# Reshaping a nanobody against a YdhG-like protein

The target was a bacterial YdhG-like domain-containing protein.

Target sequence: MLRNANSKSNDVLPGGVDEYIEKCPKDVQVRLTDIRIAIQAAAPGSTETVSYFQMPGYFYEGYDYNGMFAWFSFKKPHVRLHVRPPVLEDNKEDLGGYASTKAIVSFPVDRAIPKILVKKLVKASIKAMKQKNESA

Starting nanobody, numbered sequentially along the chain: QVQLVESGGGLVQAGGSLRLSCAASGFTISTKIMYWYRQAPGKEREWVAAIDDTGDDTEYADSVKGRFTISRDNAKNTVYLQMNSLKPEDTAVYYCYVGYRGSYWGQGTQVTVSA

Computed backbone of the complex, before any changes:
Amino acid sequence: MLRNANSKSNDVLPGGVDEYIEKCPKDVQVRLTDIRIAIQAAAPGSTETVSYFQMPGYFYEGYDYNGMFAWFSFKKPHVRLHVRPPVLEDNKEDLGGYASTKAIVSFPVDRAIPKILVKKLVKASIKAMKQKNESA
Amino acid sequence: QVQLVESGGGLVQAGGSLRLSCAASGFTISTKIMYWYRQAPGKEREWVAAIDDTGDDTEYADSVKGRFTISRDNAKNTVYLQMNSLKPEDTAVYYCYVGYRGSYWGQGTQVTVSA
């Protein structure tokens, strides 16, 4: 039951995240795949889903929806990493020239993904998520 | 002023080795991700390697993995690229890069690998 819900949000077929990526232009697929790999490397054992926001998102089993810590998306001409506030503000000096909001940093599709930066931000987001959920 | 100065480039025969250095001034690298890029003639600048602030996490482009090693000496405010088993396709200008307060590039150092 839980797997089927993850696979069926909106136009996404079984596989969820794979289908999200496959529907993007081919050059975008390369970039989203690099972000996906970096998130998975920074978050071993996490669960990948599209069920909550119709975009790929990441959480650990044993935490509810409020335990999600990373997402990615495509919004032309960028691919985007989403993390929990205040991670981007706390790491502002590593973001270089990348455009960012409180929760979103944007990477141009025509450039390689800075995987070490993505991993640093995701690890910081996991720490923020755990601190909030464990102190509650 | 933020500056990055690369050195250690030169002409080397295929199969040889070079060690590039990037000396930083105007900021400390100890809290920053540091990068190497290269640009071959007629090609766009491409990423080569990255290293996190402590040196515990490194990443490499597939074309150099197993042959190149990025490292850092935070006390000397310097990043290195050890290049082994060099190939003619490694011929390029090599650039050090940091995203600190925008984007800063070094002037580059030429590496030429002869057949």

All structures and binding effects described here were predicted by computer, and none was measured in an experiment.

## CDR1 and CDR2 opposite the I116 helix

The first step made the change I33F in the nanobody's CDR1, and predicted affinity fell sharply. I33 had rested against target I116, L117 and K120, a helical surface where two branched hydrocarbon side chains lie beside the long stem of a lysine. With phenylalanine, no reliable bound arrangement was found. The ring is also hydrophobic, but it is larger and flatter than isoleucine and probably did not fit the space. The starting sequence remained the working design.

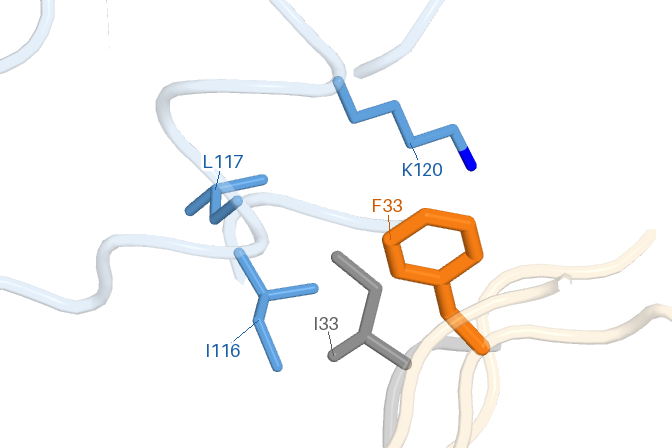
I33F is shown with target I116, L117 and K120, with the old side chain in gray, the new one in orange and target residues in blue. Each close-up shows one of several predicted models, with close polar atoms joined by dashes; some don't hold up in repeat predictions, and the text doesn't count them.

The second step combined I29V in CDR1 with D53Q in CDR2. Predicted affinity rose by a wide margin. Position 29 had no consistent contact with the target as either isoleucine or valine. D53 had none either, whereas the longer, neutral Q53 just reached target K120.

The contacts with a pair of acidic target residues also shifted. Nanobody K32 moved its salt bridge from E93 to D94, and nanobody R101 gained a main-chain hydrogen bond with E93. The binder may have settled into a better position, but the gain could not be assigned to either change alone. Both entered the working design.

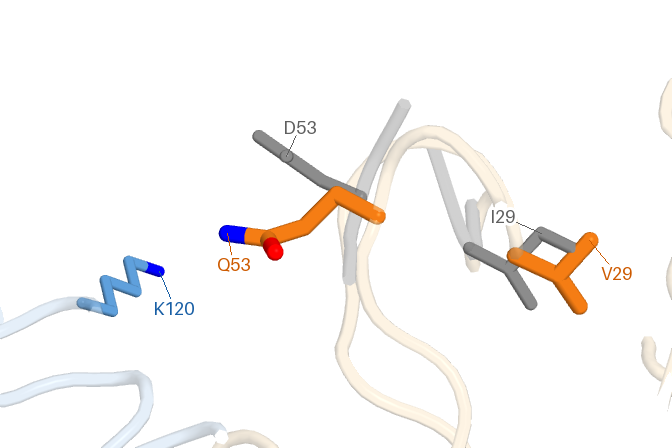
The changes D53Q and I29V are shown with target K120.

Next came D57T in CDR2, which brought a steep fall in predicted affinity. D57 had lain against target I116 while forming a salt bridge with target K119. Threonine is similar in size but has no charge to offer the lysine, and the variant could not be placed on the target with confidence. The charge pair therefore seemed important, although threonine's branched shape may also have interfered. The working design kept D57.

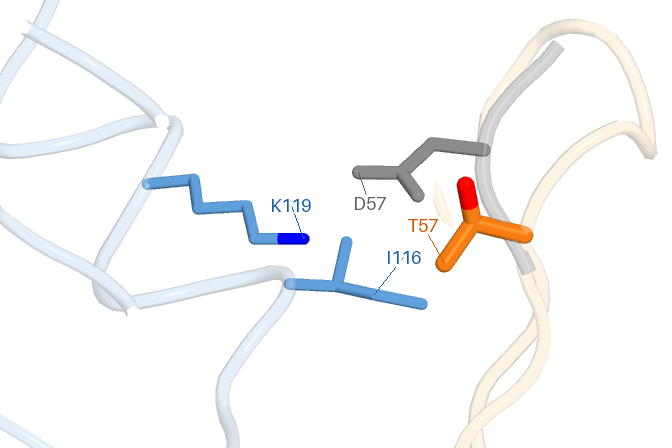
Position 57 is shown for D57T, together with target I116 and K119.

## CDR1 near E93 and D94

With K32L in CDR1, predicted affinity rose. The lysine's salt bridge with target D94 disappeared, and the leucine lay against target E93 instead. On either side, the nanobody backbone made new hydrogen bonds, from T31 to target K120 and from I33 to target D94, and I33 also settled against D94. In CDR3, R101 gave up its main-chain bond and close packing with E93.

A salt bridge at an exposed edge can be worth little, because water already satisfies both charges. Leucine could cover the hydrocarbon part of the glutamate and may have let the CDR1 backbone approach more closely. L32 was carried forward.

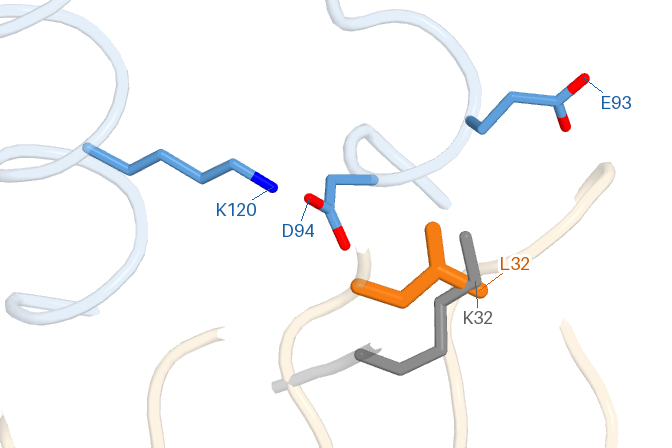
K32L is shown among target E93, D94 and K120.

The following step paired L32Y in CDR1 with Q53S in CDR2, and predicted affinity dropped far below that of the working design. L32 had been in contact with target E93, and Q53 by then lay against target K120. The variant had no dependable binding mode. Tyrosine may have been too bulky beside E93, or serine too short to reach K120, but the two effects could not be separated. Neither change was kept.

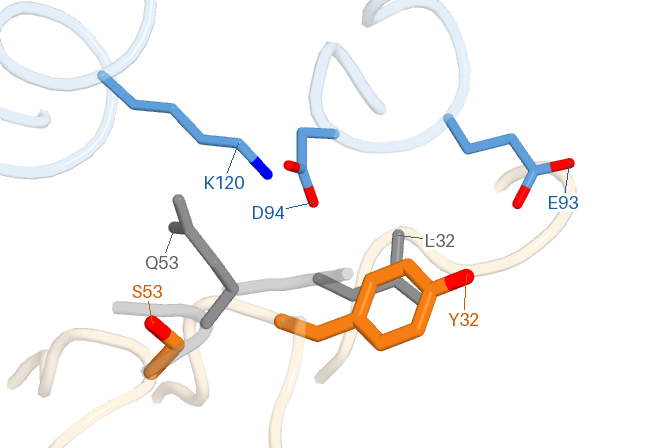
The pair L32Y and Q53S is shown with target E93, D94 and K120.

T28S, earlier in CDR1, left predicted affinity essentially unchanged. Neither threonine nor serine made a lasting contact with the target. The change removed a methyl group and preserved the hydroxyl, a small difference at a position outside the interface. The working design retained T28.

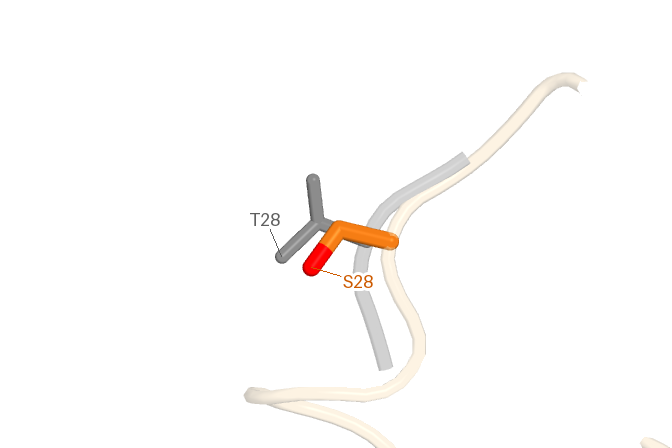
T28S is shown with no target residue near enough to be drawn.

## Around the edges of the helical patch

When E59M was made in CDR2, predicted affinity fell. E59 had lain against target K115 and I116. Methionine preserved that packing and extended it to target K119, while nanobody Y35 came against I116. Farther away, the main-chain hydrogen bond between nanobody G102 and target G97 was lost.

Broader packing thus did not mean a better design. Glutamate's negative charge probably suited this lysine-rich helix better than a neutral side chain, and the missing bond in CDR3 may have added to the cost. E59 stayed.

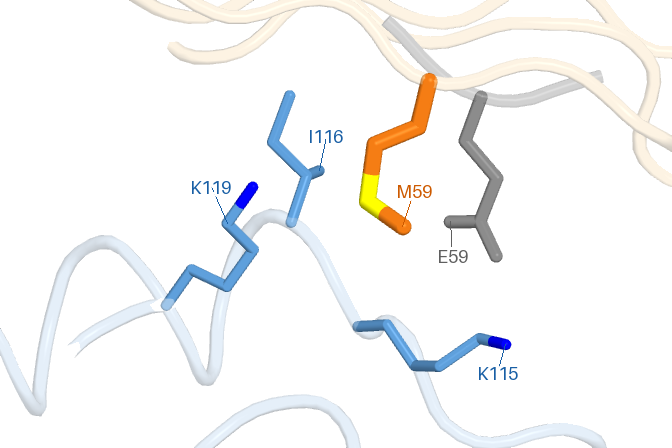
E59M is shown beside target K115, I116 and K119.

The CDR1 change T31R made no appreciable difference to predicted affinity. Threonine and arginine both formed the hydrogen bond to target K120 through the nanobody backbone. Since that bond did not involve the side chain at position 31, it could survive a large change in size and charge. Arginine added no contact of its own, and T31 was retained.

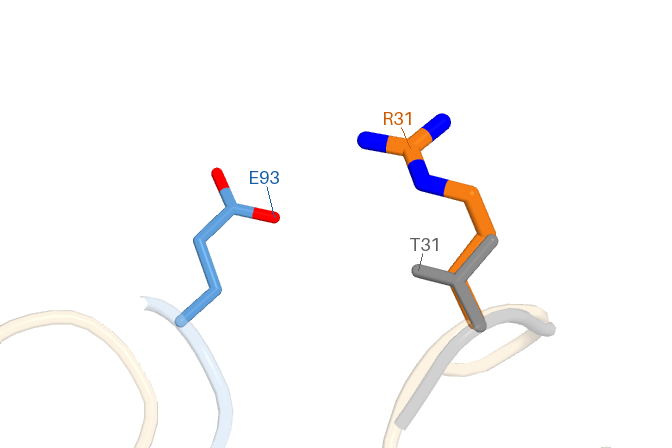
Position 31 is shown for T31R, along with target E93.

Y35F, at the end of CDR1, lowered predicted affinity sharply. Y35 had only grazed target P114 and L117, yet removing its hydroxyl left no trustworthy model of the complex. Those light contacts did not explain so large an effect. The hydroxyl may have helped organize the nanobody's own surface, but that remained a guess. The working design kept its tyrosine.

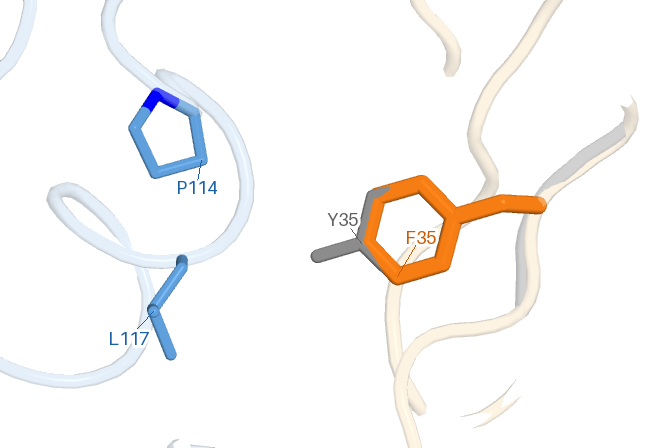
Y35F is shown near target P114 and L117, with the variant overlaid on the working design's pose.

## CDR3 along E93 and the glycine loop

Predicted affinity fell with G102Q in CDR3. G102 had formed a main-chain hydrogen bond with target G97, in a loop whose glycines leave the backbone accessible. Q102 lost that bond and only brushed target G96. Glycine allows close approach and backbone angles that other residues adopt poorly, so adding a side chain probably disturbed the pairing of the two loops. G102 was kept.

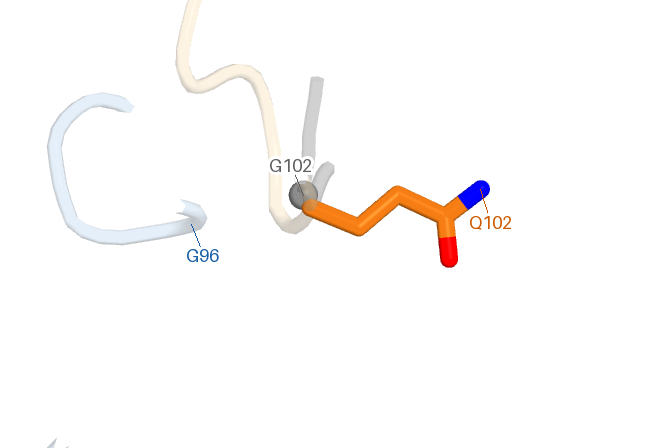
G102Q is shown next to target G96.

At the neighboring CDR3 position, R101Q raised predicted affinity. R101 had formed a salt bridge with target E93 in the starting design, but in the working design it made only glancing contact with that residue. Q101 did the same, so the contacts offered no clear explanation. One possibility was that a poorly paired positive charge was a liability near a target surface with several lysines. Glutamine kept the position polar without that charge, and it joined the working design.

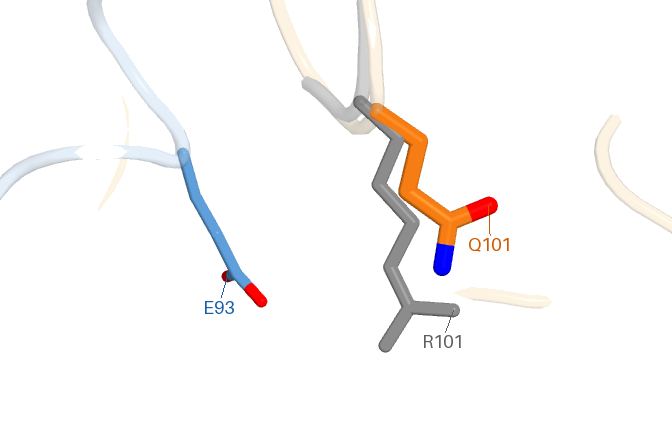
R101Q is shown with target E93.

## Side chains facing D94, I116 and L117

The next step made I33K in CDR1 together with G99I in CDR3. The result was a large fall in predicted affinity. I33 had been nestled among target D94, I116, L117 and K120, with its backbone bonded to D94, while G99 had made a main-chain hydrogen bond with target G96. No convincing complex emerged for the variant.

Lysine would have brought a charge into a partly hydrophobic site beside K120, and isoleucine would have added bulk where two backbones met. Either could have been responsible, and both were discarded.

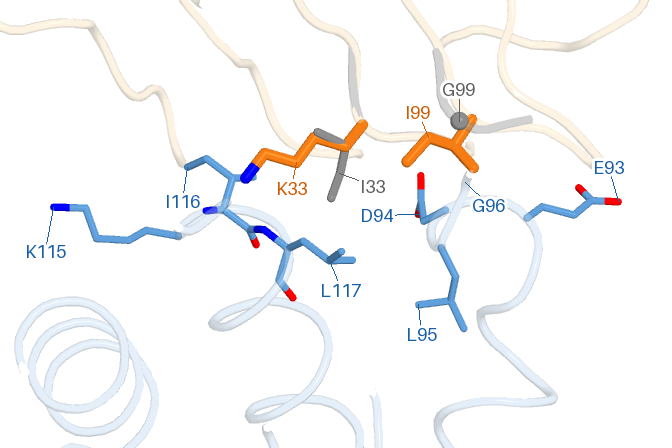
I33K and G99I are shown with target E93, D94, L95, G96, K115, I116 and L117, with the variant overlaid on the working design's pose.

Two adjacent CDR1 changes, L32I and I33T, also sent predicted affinity steeply down. The contacts of L32 with target E93 and of I33 with the site around target I116 gave way to an uncertain placement of the whole nanobody. Isoleucine branches closer to the backbone than leucine, which could have altered the fit at position 32. Threonine preserved the branching at position 33 but was smaller and more polar. The step did not distinguish these possibilities, and the working design stood.

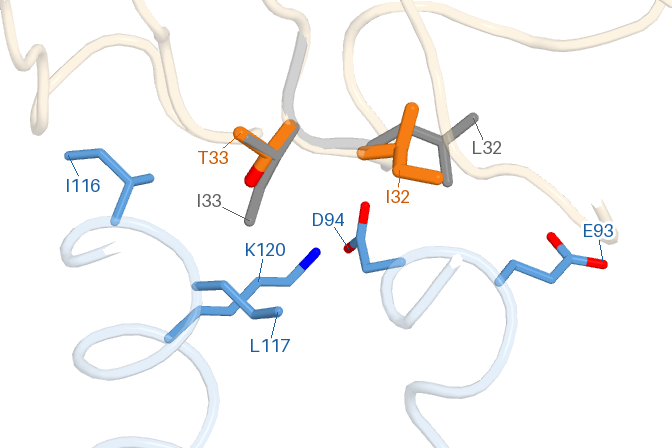
L32I and I33T are shown with target E93, D94, I116, L117 and K120, with the variant superposed on the working design's pose.

L32N was then tried alone, and predicted affinity fell markedly. Leucine had covered part of target E93, whereas the asparagine variant had no well-defined position on the target. The two side chains have similar outlines, but asparagine ends in a polar amide. This suggested that position 32 needed hydrocarbon surface, which leucine supplied and the stem of the original lysine could also have offered. L32 remained.

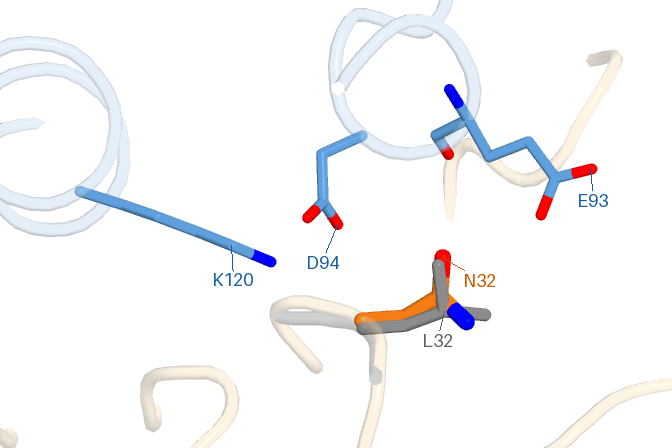
L32N is shown with target E93, D94 and K120, with the variant laid over the working design's pose.

A large loss of predicted affinity followed the single change I33S. Serine removed most of the hydrocarbon that had met target D94, I116, L117 and K120, and the bound arrangement became unreliable. Its backbone could in principle still have bonded to D94, so the lost side-chain packing was the likelier cause. Together with I33F, this pointed to a site that needed filling but had limited room. I33 was kept.

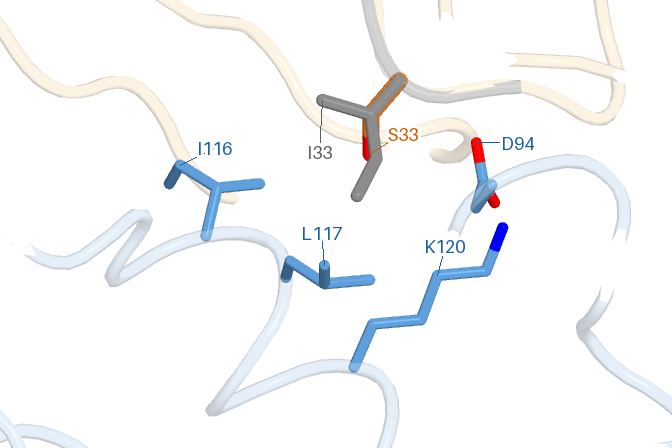
I33S is shown with target D94, I116, L117 and K120, with the variant placed on the working design's pose.

Another CDR1 pair, I33L and Y35R, cut predicted affinity substantially. L33 reproduced isoleucine's packing against target D94, I116, L117 and K120, as well as its backbone bond to D94. Where Y35 had grazed target P114 and L117, R35 lightly touched D94 and L117. Nanobody E59 gained a hydrogen bond to the backbone of target I116, but CDR3 lost the main-chain bonds from G99 to target G96 and from Y100 to target E93.

The preserved contacts at position 33 cast some suspicion on the arginine, although neither change was tested alone. The loosening of CDR3 plausibly outweighed the new bond, and neither change was adopted.

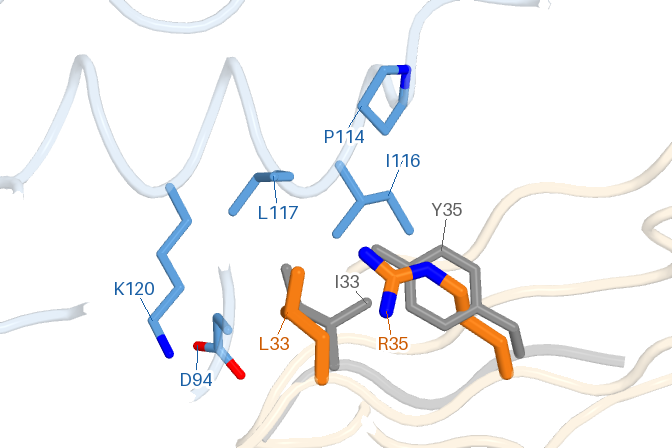
I33L and Y35R are shown with target D94, P114, I116, L117 and K120.

## What this target wants from a binder

The best design carried I29V, K32L, D53Q and R101Q. Its predicted affinity was far above that of the starting nanobody, and its interface was modelled with confidence.

Final sequence: QVQLVESGGGLVQAGGSLRLSCAASGFTVSTLIMYWYRQAPGKEREWVAAIDQTGDDTEYADSVKGRFTISRDNAKNTVYLQMNSLKPEDTAVYYCYVGYQGSYWGQGTQVTVSA

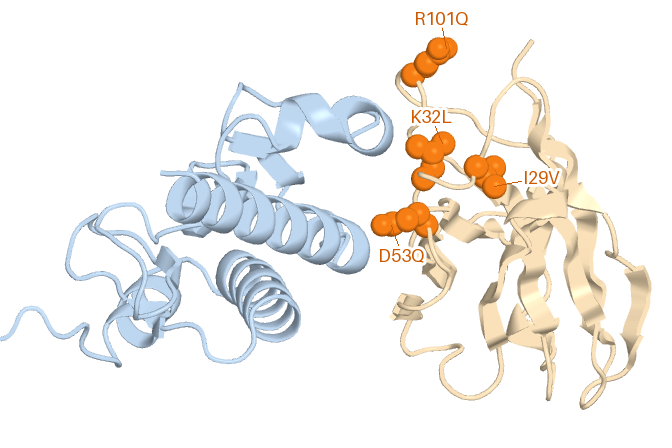
The whole final complex is shown with the target in pale blue, the nanobody in pale orange and the side chains that differ from the start as orange spheres.

The predictions favored a medium-sized aliphatic side chain at nanobody position 33, with isoleucine meeting target I116, L117 and K120, and leucine at position 32 against target E93. In CDR2, they favored acidic residues opposite the helix's lysines: in the final model, D57 paired with K119 and E59 with K115, and both joined nanobody A50 in covering I116. Q53 lay against target K120, though its benefit was never separated from that of V29.

Backbone hydrogen bonds completed the modelled interface, linking nanobody T31 and I33 to target K120 and D94, and nanobody G99, Y100 and G102 to target G96, E93 and G97, respectively. The predictions favored leaving room for this close approach, particularly with glycine at 102, and preferred glutamine to arginine at 101. Positions 28 and 31 tolerated the changes tried.

The changes to avoid, according to the predictions, were an aromatic ring or a small polar residue at 33, asparagine at 32, neutral replacements for the acids at 57 and 59, and loss of the tyrosine at 35.